# Mutations at a nanobody interface with S-adenosylmethionine decarboxylase

A tyrosine on a helix, flanked by hydrophobic side chains and bordered by charged ones, marked the site studied on S-adenosylmethionine decarboxylase proenzyme from Bacillaceae. The binder was a nanobody (VHH) of 116 residues. All structures and binding effects described here, however plausible, were computed rather than measured.

Target sequence: MIIQGKHIIIDAFECDALHLNNITYLEALCNKAAMDAGMEVLNSYFYPFQPQGLTGFLLLSTSHLSIHTWPEERYASLDFYTCGDQDLTAQVDFLIRGLSTKKAMVYSMERGVSQPQLVKFNEMTAFDHLKEKTSQELDS

Starting binder: QLQLVESGGGLVQAGGSLRLSCTASGSVDGMGWFRQGPGKEREFVAVINLIIDFIYYVDSVKGRFTISRDNAKNTLYLQMNSLKSEDTAVYYCAAKGPDGEDEWYWGKGTRVTVSS

A model of the two together, with the target as the first chain:
């Protein structure tokens, strides 16, 4: 048995403020991401703040998903941890697009008791295709 | 400029049904229904996020309200069954513009009154 996990950390910028303050929508969005990843949601809790914003957490079998939102800054902070070698790229994309995010910083870290893997940091944007096509100068 | 044309509100007795419709004049990334009851803030009712094919309802209307869409007409419907007095509100259609546009566009609202 290999004890290894992936921890994905997301800073989502320029999100839709209406979505970021909608606790019902965010809970459903996070649950769908977890379920589509094949994870069992054991419990969840979402707490709304005054005047706006929220913190939410999903307890998953051997995993977790958390979200913190600041609608006034159009910003969300998400953590997605999974045990094993699951590829969560589709779920990360789903979450970022579900928040109408324009730019995201996505970091990933491999963890476990097995032979240590290098810590990896990846940057991506919700508009990677547009950014790549409109990047500063195309190589000639 | 995205325009929303909505209809279907009215007076209905508790337990009855109404169907709201909303037609968007152009492409949208999402559409939904919100409502505002007397002296209350506007609240979410139902939404479809077309970018991720995601439909969600507020808990108080689950099983009673259904969203559906006519793609050819770019029209969103809200079928409201088993109506309760608590459902009395002005119902607003809302749509988010396409291609990452930040703006939400709102209809004028249609009044639903549920009498006991």
């Amino acid at each position: 048995m290999i004890i290894q996990g992936k921890h994905i950390i997301i800073d989502a910028f320029e999100c839709d403020a209406l979505h970021l303050n909608n606790i019902t929508y965010l809970e459903a969005l996070c649950n769908k991401a977890a379920m589509d990843a094949g994870m069992e949601v054991l419990n969840s809790y979402f707490y709304p703040f005054q005047p706006q914003g929220l913190t939410g957490f999903l307890l998953l079998s051997t995993s977790h998903l958390s979200i913190h939102t600041w609608p006034e800054e159009r910003y969300a902070s998400l953590d997605f941890y999974t045990c094993g070698d699951q590829d969560l790229t589709a779920q990360v994309d789903f979450l970022i697009r579900g928040l109408s995010t324009k730019k995201a910083m996505v970091y990933s870290m491999e963890r476990g008791v097995s032979q240590p893997q290098l810590v990896k940091f990846n940057e991506m944007t919700a508009f990677d295709h547009l950014k790549e096509k409109t990047s500063q100068e195309l190589d000639s | 400029q995205l325009q929303l044309v909505e209809s279907g509100g009215g007076l209905v007795q508790a337990g009855g049904s109404l169907r709201l419709s909303c037609t968007a004049s152009g492409s949208v990334d999402g559409m939904g229904w919100f409502r505002q009851g007397p002296g209350k803030e506007r609240e979410f009712v139902a939404v479809i996020n077309l970018i991720i094919d995601f439909i969600y309802y507020v808990d108080s209307v689950k099983g009673r309200f259904t969203i559906s869409r006519d793609n050819a007409k770019n029209t969103l419907y809200l079928q409201m069954n088993s109506l309760k007095s608590e459902d009395t509100a002005v119902y607003y259609c809302a749509a988010k513009g396409p291609d990452g546009e930040d703006e939400w566009y709102w209809g004028k609202g249609t009044r639903v009154t549920v009498s006991s």

Residues were numbered sequentially along each chain, not by an antibody scheme. In the starting model the target tyrosine, Y25, lay against binder V47 and F54 and hydrogen-bonded to binder N49. Binder I51 and I52 rested on the target helix carrying F94 and R97. Among the charged residues, target D16 engaged binder K96 and W104, while target R74 and K102 formed salt bridges with binder D102.

Each mutant was built on, and compared with, the best design up to that point, called the baseline.

## The helical face and the surrounding loops

Together, I52V and F54H appeared highly detrimental to predicted binding. Binder F54 had occupied a largely nonpolar patch formed by target Y25, A28, L29, K32 and F94, with I52 alongside on target F94 and R97. The mutant could not be placed reliably on the target. A shorter aliphatic chain and a smaller, more polar ring plausibly covered this patch less well, but their effects were not separated.

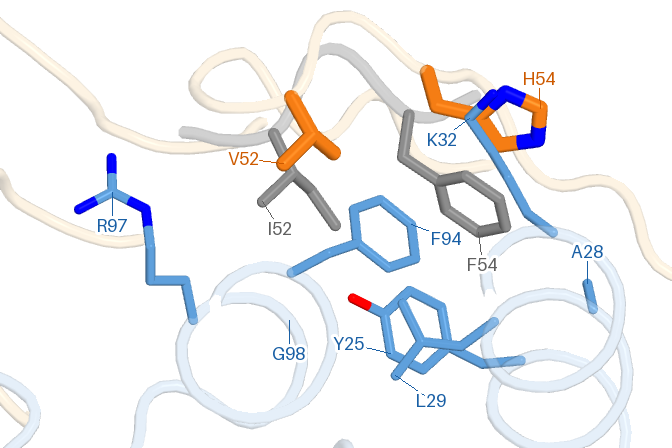
I52V and F54H, laid onto the earlier pose near target Y25, A28, L29, K32, F94 and R97, with old side chains in gray, new ones in orange and target residues in blue. The close-ups each come from a single predicted structure, whose polar contacts are dashed; a bond that most other predictions lack is treated as absent in the text.

What D29Y did to predicted binding was leave it about the same. The aspartate had no consistent partner, whereas the tyrosine reached target L130. This added hydrophobic contact brought no clear advantage, and the starting design remained the baseline.

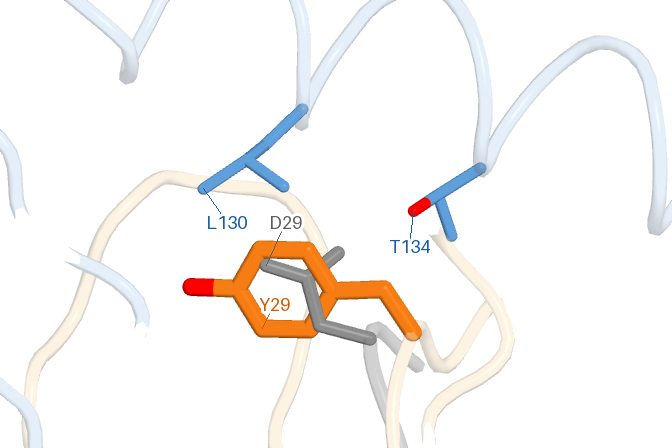
D29Y near target L130 and T134, with the old binder laid onto the new pose.

With G97R and P98E, the design ranked above the baseline in predicted binding. Neither binder position touched the target consistently, before or after, although binder N49 gained a hydrogen bond to the backbone of target G98. Replacing a flexible glycine and a constrained proline may have reshaped the binder's third hypervariable loop, but the contacts gave no direct explanation, and neither mutation could be credited alone. Both were carried forward.

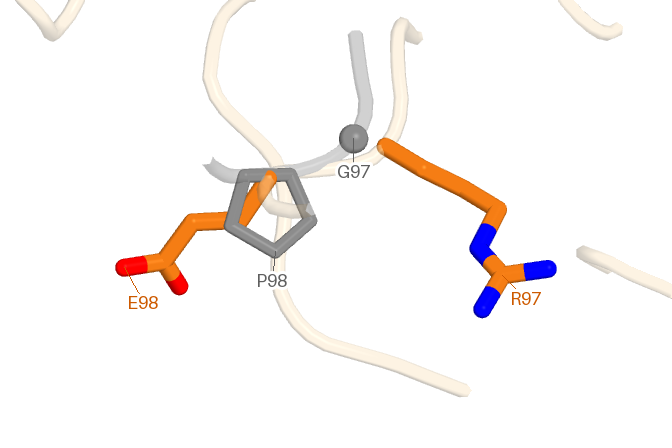
Binder mutations G97R and P98E, with no target residue close enough to be drawn.

When N49S was introduced, the target was predicted to find the binder a far looser partner. The asparagine had linked target Y25 and the backbone of target G98 through hydrogen bonds, and the mutant yielded no dependable model of the complex. Serine is also polar, but it was probably too short to span these partners.

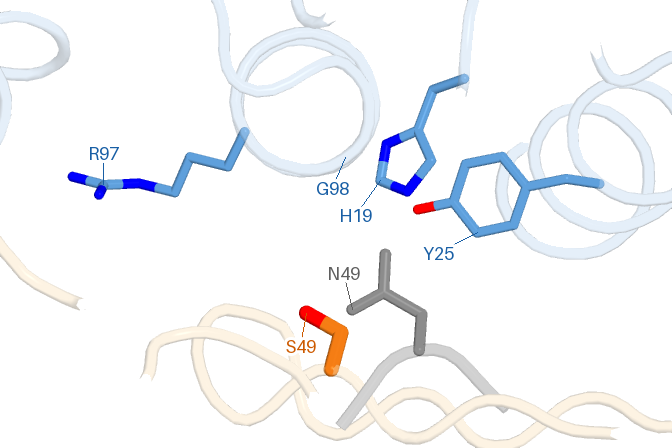
N49S among target H19, Y25, R97 and G98.

## The charged edge

The I52V and D102R mutant probably bound the target far worse, according to the predictions. Binder V52 still touched target F94 and R97, but not G98, which I52 reached in this baseline. Binder R102 gave up the salt bridge to target R74 and instead lay against target S100, hydrogen-bonding to its backbone. The backbone hydrogen bond from binder G100 to target K102 also disappeared. A positive charge beside target R74 and K102 was a likely liability, though the valine may have contributed.

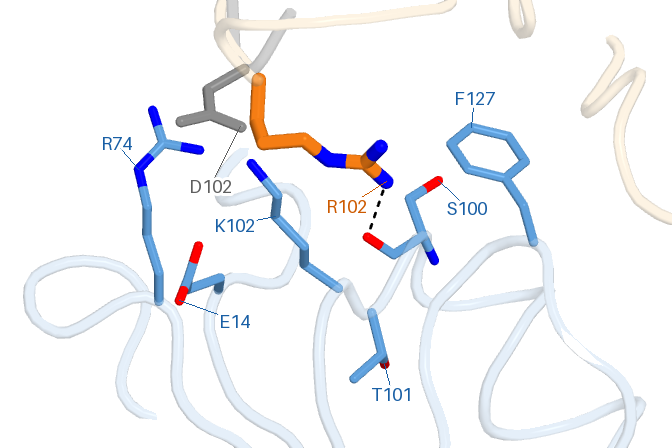
D102R near target E14, R74, S100, T101, K102 and F127.

With E101W, the computed affinity of the binder fell sharply. The glutamate had made no lasting contact with the target, and the mutant's placement was uncertain, so the contacts did not explain the loss. A bulky indole may have been hard to accommodate here, or the negative charge may have helped at a distance.

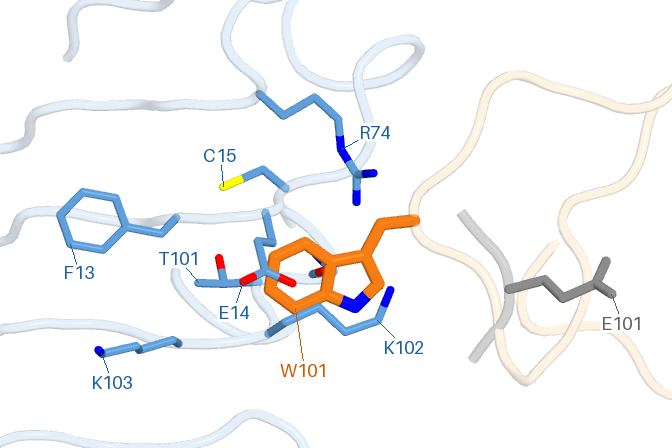
E101W, laid onto the earlier pose, with nearby target residues including E14, R74, S100 and K102.

The combination of V47T and K96V appeared very harmful to modelled binding. Binder V47 had rested against target Y25, and binder K96 had formed a salt bridge with target D16. No reliable binding geometry emerged for the mutant. Threonine put a hydroxyl into a nonpolar contact, while valine removed the charge that complemented D16, and either could have been responsible.

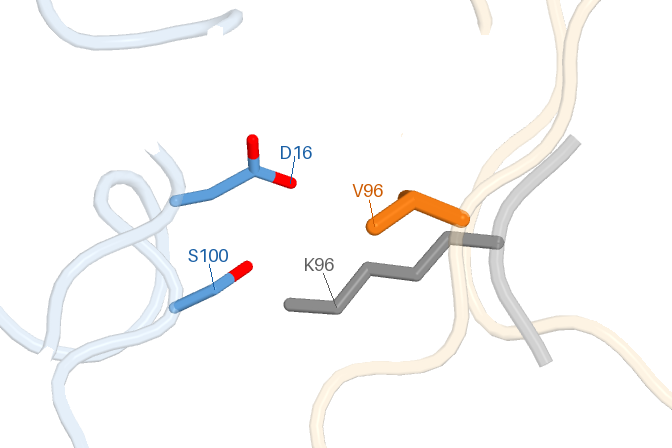
K96V, laid onto the earlier pose, beside target D16 and S100.

The predicted effect of D102G was to weaken binding. The aspartate had lain against target R74 in a salt bridge, whereas glycine only grazed target D16 and R74. Binder E101 gained a backbone hydrogen bond to R74, which evidently did not compensate. This single mutation suggested that the aspartate was useful, through its charge or by keeping the loop less flexible.

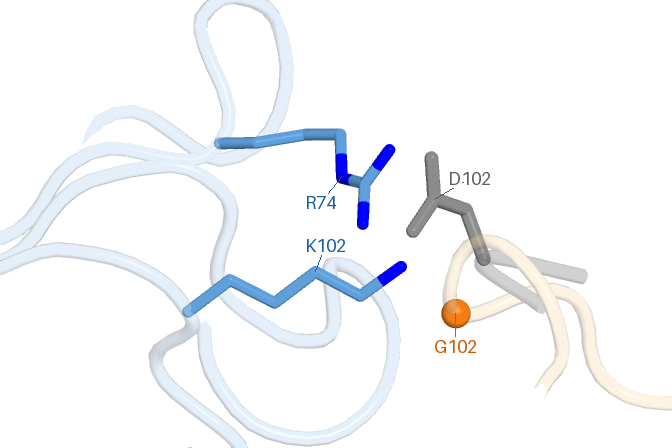
D102G beside target R74 and K102.

## Around target R97 and L130

With D29Y, now on the baseline containing G97R and P98E, the design ranked higher as a predicted binder. Tyrosine again met target L130, where aspartate had lacked a stable contact. Binder F44 gained target L18 and H19 while leaving T24, and binder N49 exchanged its hydrogen bonds to target Y25 and G98 for one to the backbone of target R97. Because the same mutation had been neutral earlier, its benefit seemed to depend on the altered loop, and perhaps on these wider adjustments. D29Y joined the baseline.

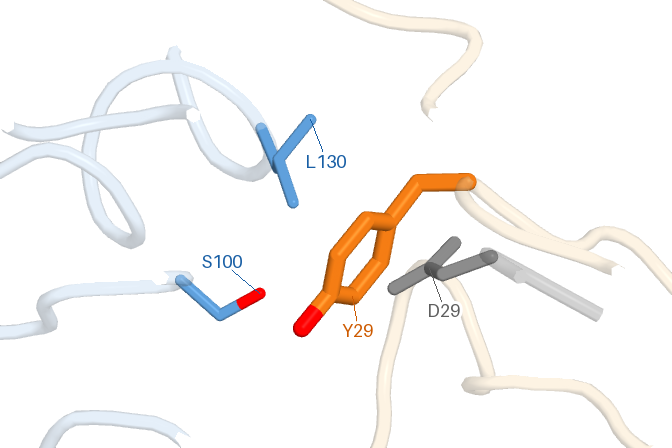
D29Y beside target S100 and L130.

Once N49V and I51S were built in, the binder was expected to be a much looser partner for the target. Binder N49 had hydrogen-bonded to the backbone of target R97, and I51 had leaned on the same residue. V49 only brushed target Y25 and R97, S51 scarcely reached R97, and binder V47 lost Y25. A new hydrogen bond from binder Y29 to the target R97 backbone apparently could not offset the combined loss of polar and nonpolar contact.

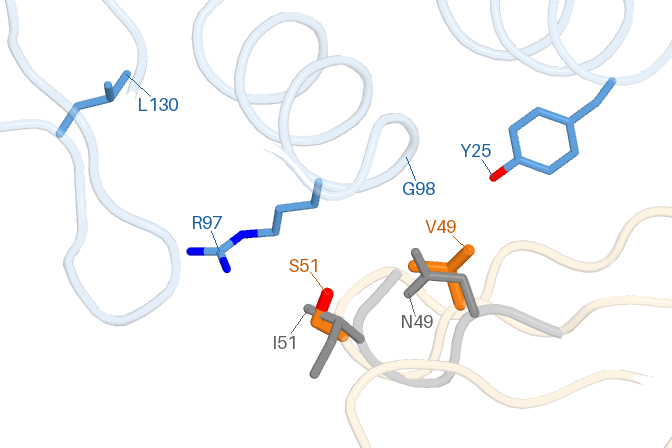
N49V and I51S near target Y25, R97, G98 and L130.

The G30T and N49V mutant was predicted to bind the target worse. Binder position 30 had no regular target contact as glycine or threonine. V49 again lost the hydrogen bond and only skimmed target Y25 and R97, while binder Y29 bonded to that arginine's backbone and lay against target R97 and S100. The recurring loss was consistent with a need for the asparagine amide, although N49V was not tested alone.

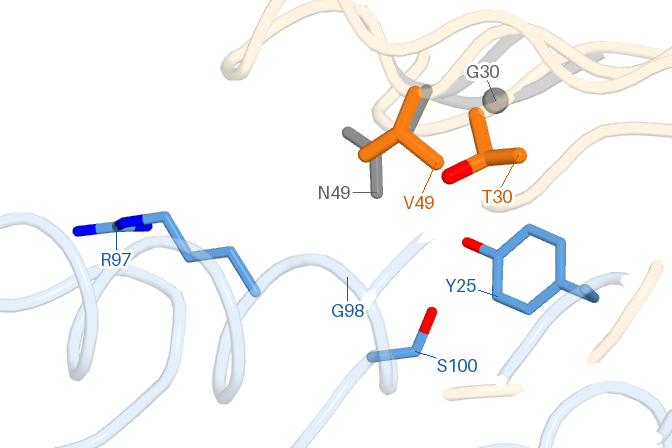
G30T and N49V near target Y25, R97, G98 and S100.

With N49V and D102G, the modelled affinity dropped steeply. The binder shifted on the target, V49 kept only a glancing contact with target Y25, and binder V47 left that ring. In this baseline, binder D102 had made a backbone hydrogen bond with target R74 and rested on target K102, whereas G102 made only marginal contact with target D16 and F127. Binder K96 gained a hydrogen bond to target S100. Weakening separate polar anchors at once may have allowed the shift.

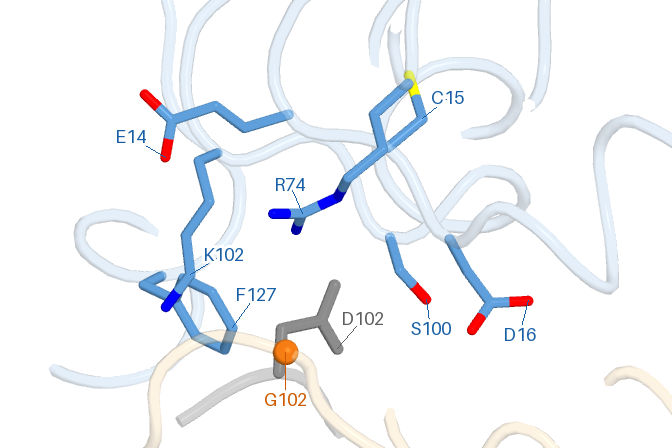
D102G with surrounding target residues, including D16, R74, S100, K102 and F127.

## The aromatic contacts and the polar rim

Y56M appeared strongly detrimental to computed binding. In the baseline, binder Y56 hydrogen-bonded to target N22 and T24 and lay against T24 and Y25. Methionine touched target T24, Y25 and A28 but did not replace those bonds. Elsewhere, binder F44 lost target L18 and H19, while binder Y29 gained target F127 and N49 regained its bonds to target Y25 and G98. Nonpolar contact alone thus seemed a poor substitute for a rigid ring bearing a hydroxyl.

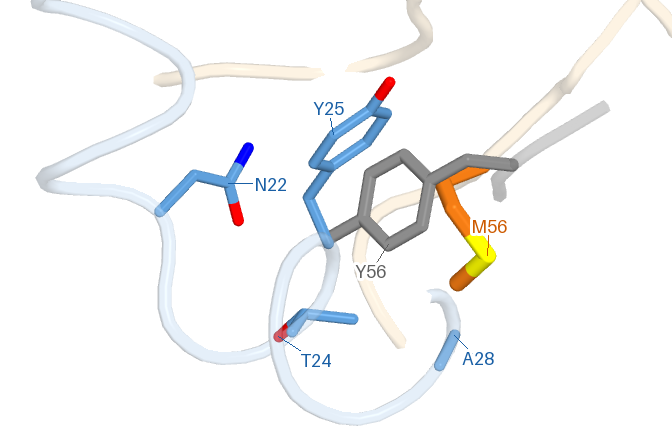
Y56M beside target N22, T24, Y25 and A28.

What G100D and D102G did to predicted binding was weaken it greatly. Binder G100 had no persistent contact in this baseline, and D100 merely brushed target S100 and K102. G102 lost the backbone hydrogen bond with target R74, retaining only a faint touch, and no longer rested on target K102. Binder F44 also left target L18 and H19, and Y56 lost its bond to target T24. An aspartate elsewhere in the loop apparently could not stand in for D102.

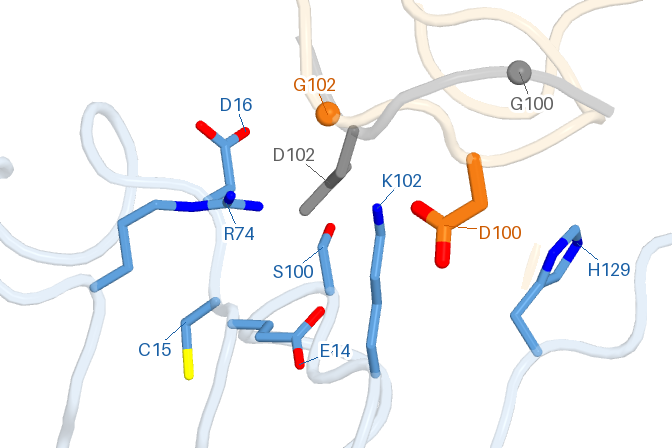
G100D and D102G among target residues including D16, R74, S100 and K102.

With F54L, the design ranked far below the baseline in expected binding. The phenylalanine had spanned target Y25, A28, L29, K32 and F94, and the leucine mutant could not be positioned with confidence. Since leucine is also hydrophobic, the result suggested that this patch needed the size or flat shape of the phenyl ring, in keeping with the earlier mutant containing F54H.

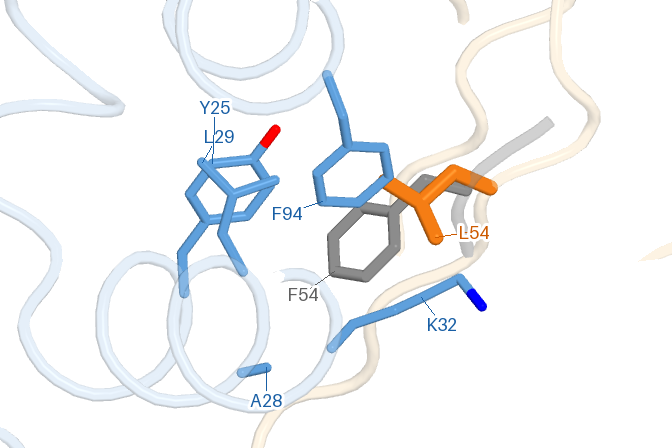
F54L, laid onto the earlier pose, among target Y25, A28, L29, K32 and F94.

When Y29D and Y56M were engineered into the binder, the target was predicted to find it a far weaker partner. Binder position 29 traded its contact with target L130 for a salt bridge with target R97. M56 touched only target N22, without the tyrosine's hydrogen bonds or its contacts with T24 and Y25. The binder shifted, F44 lost target H19, and N49 switched from the target R97 backbone to Y25. Y56M had been very costly alone, so the share due to Y29D remained unclear.

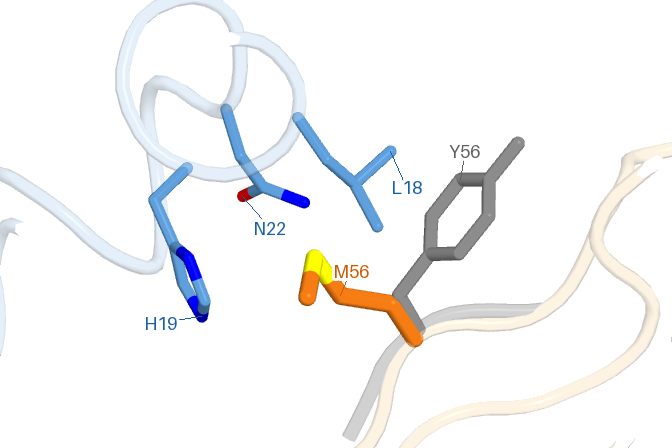
Y56M near target L18, H19 and N22, with the old binder laid onto the new pose.

## The whole interface

The best design carried D29Y, G97R and P98E. It ranked far above the starting binder in predicted binding, and its interface was modelled with moderate confidence.

Final binder: QLQLVESGGGLVQAGGSLRLSCTASGSVYGMGWFRQGPGKEREFVAVINLIIDFIYYVDSVKGRFTISRDNAKNTLYLQMNSLKSEDTAVYYCAAKREDGEDEWYWGKGTRVTVSS

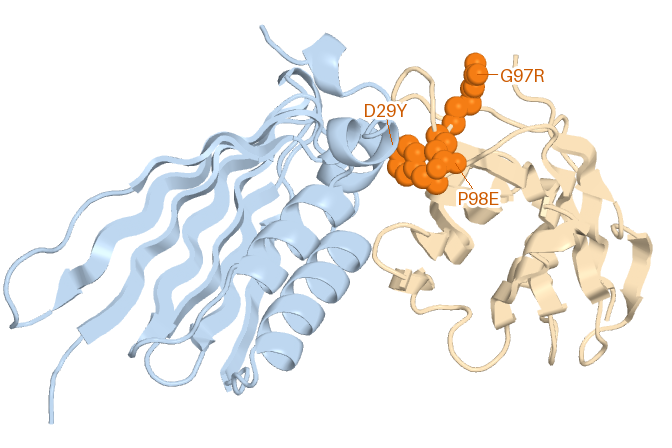
The final complex, with the target in pale blue, the binder in pale orange and the side chains changed from the start as orange spheres.

The predictions favored a binder that met the target's helical face with aromatic residues: phenylalanine at position 54 on the patch around target Y25 and F94, and tyrosine at 56 hydrogen-bonding to target N22 and T24. They also favored asparagine at binder position 49, within reach of the target backbone at R97 or G98, and aspartate at 102, beside target R74 and K102. Tyrosine at binder position 29, against target L130, helped only once the binder carried R97 and E98, a pair that seemed to act indirectly.

The best model also retained binder V47, I51 and I52 as aliphatic contacts on the helices, K96 and W104 as partners of target D16, and F34, F44, W104 and W106 around target L18, although none of these was mutated in isolation. The predictions argued against replacing the rings at binder positions 54 and 56 with nonaromatic chains, shortening N49, removing the D102 side chain or placing tryptophan at 101. Paired mutations that reversed the charge of D102, removed that of K96 or made the aliphatic contacts smaller or more polar were also disfavored.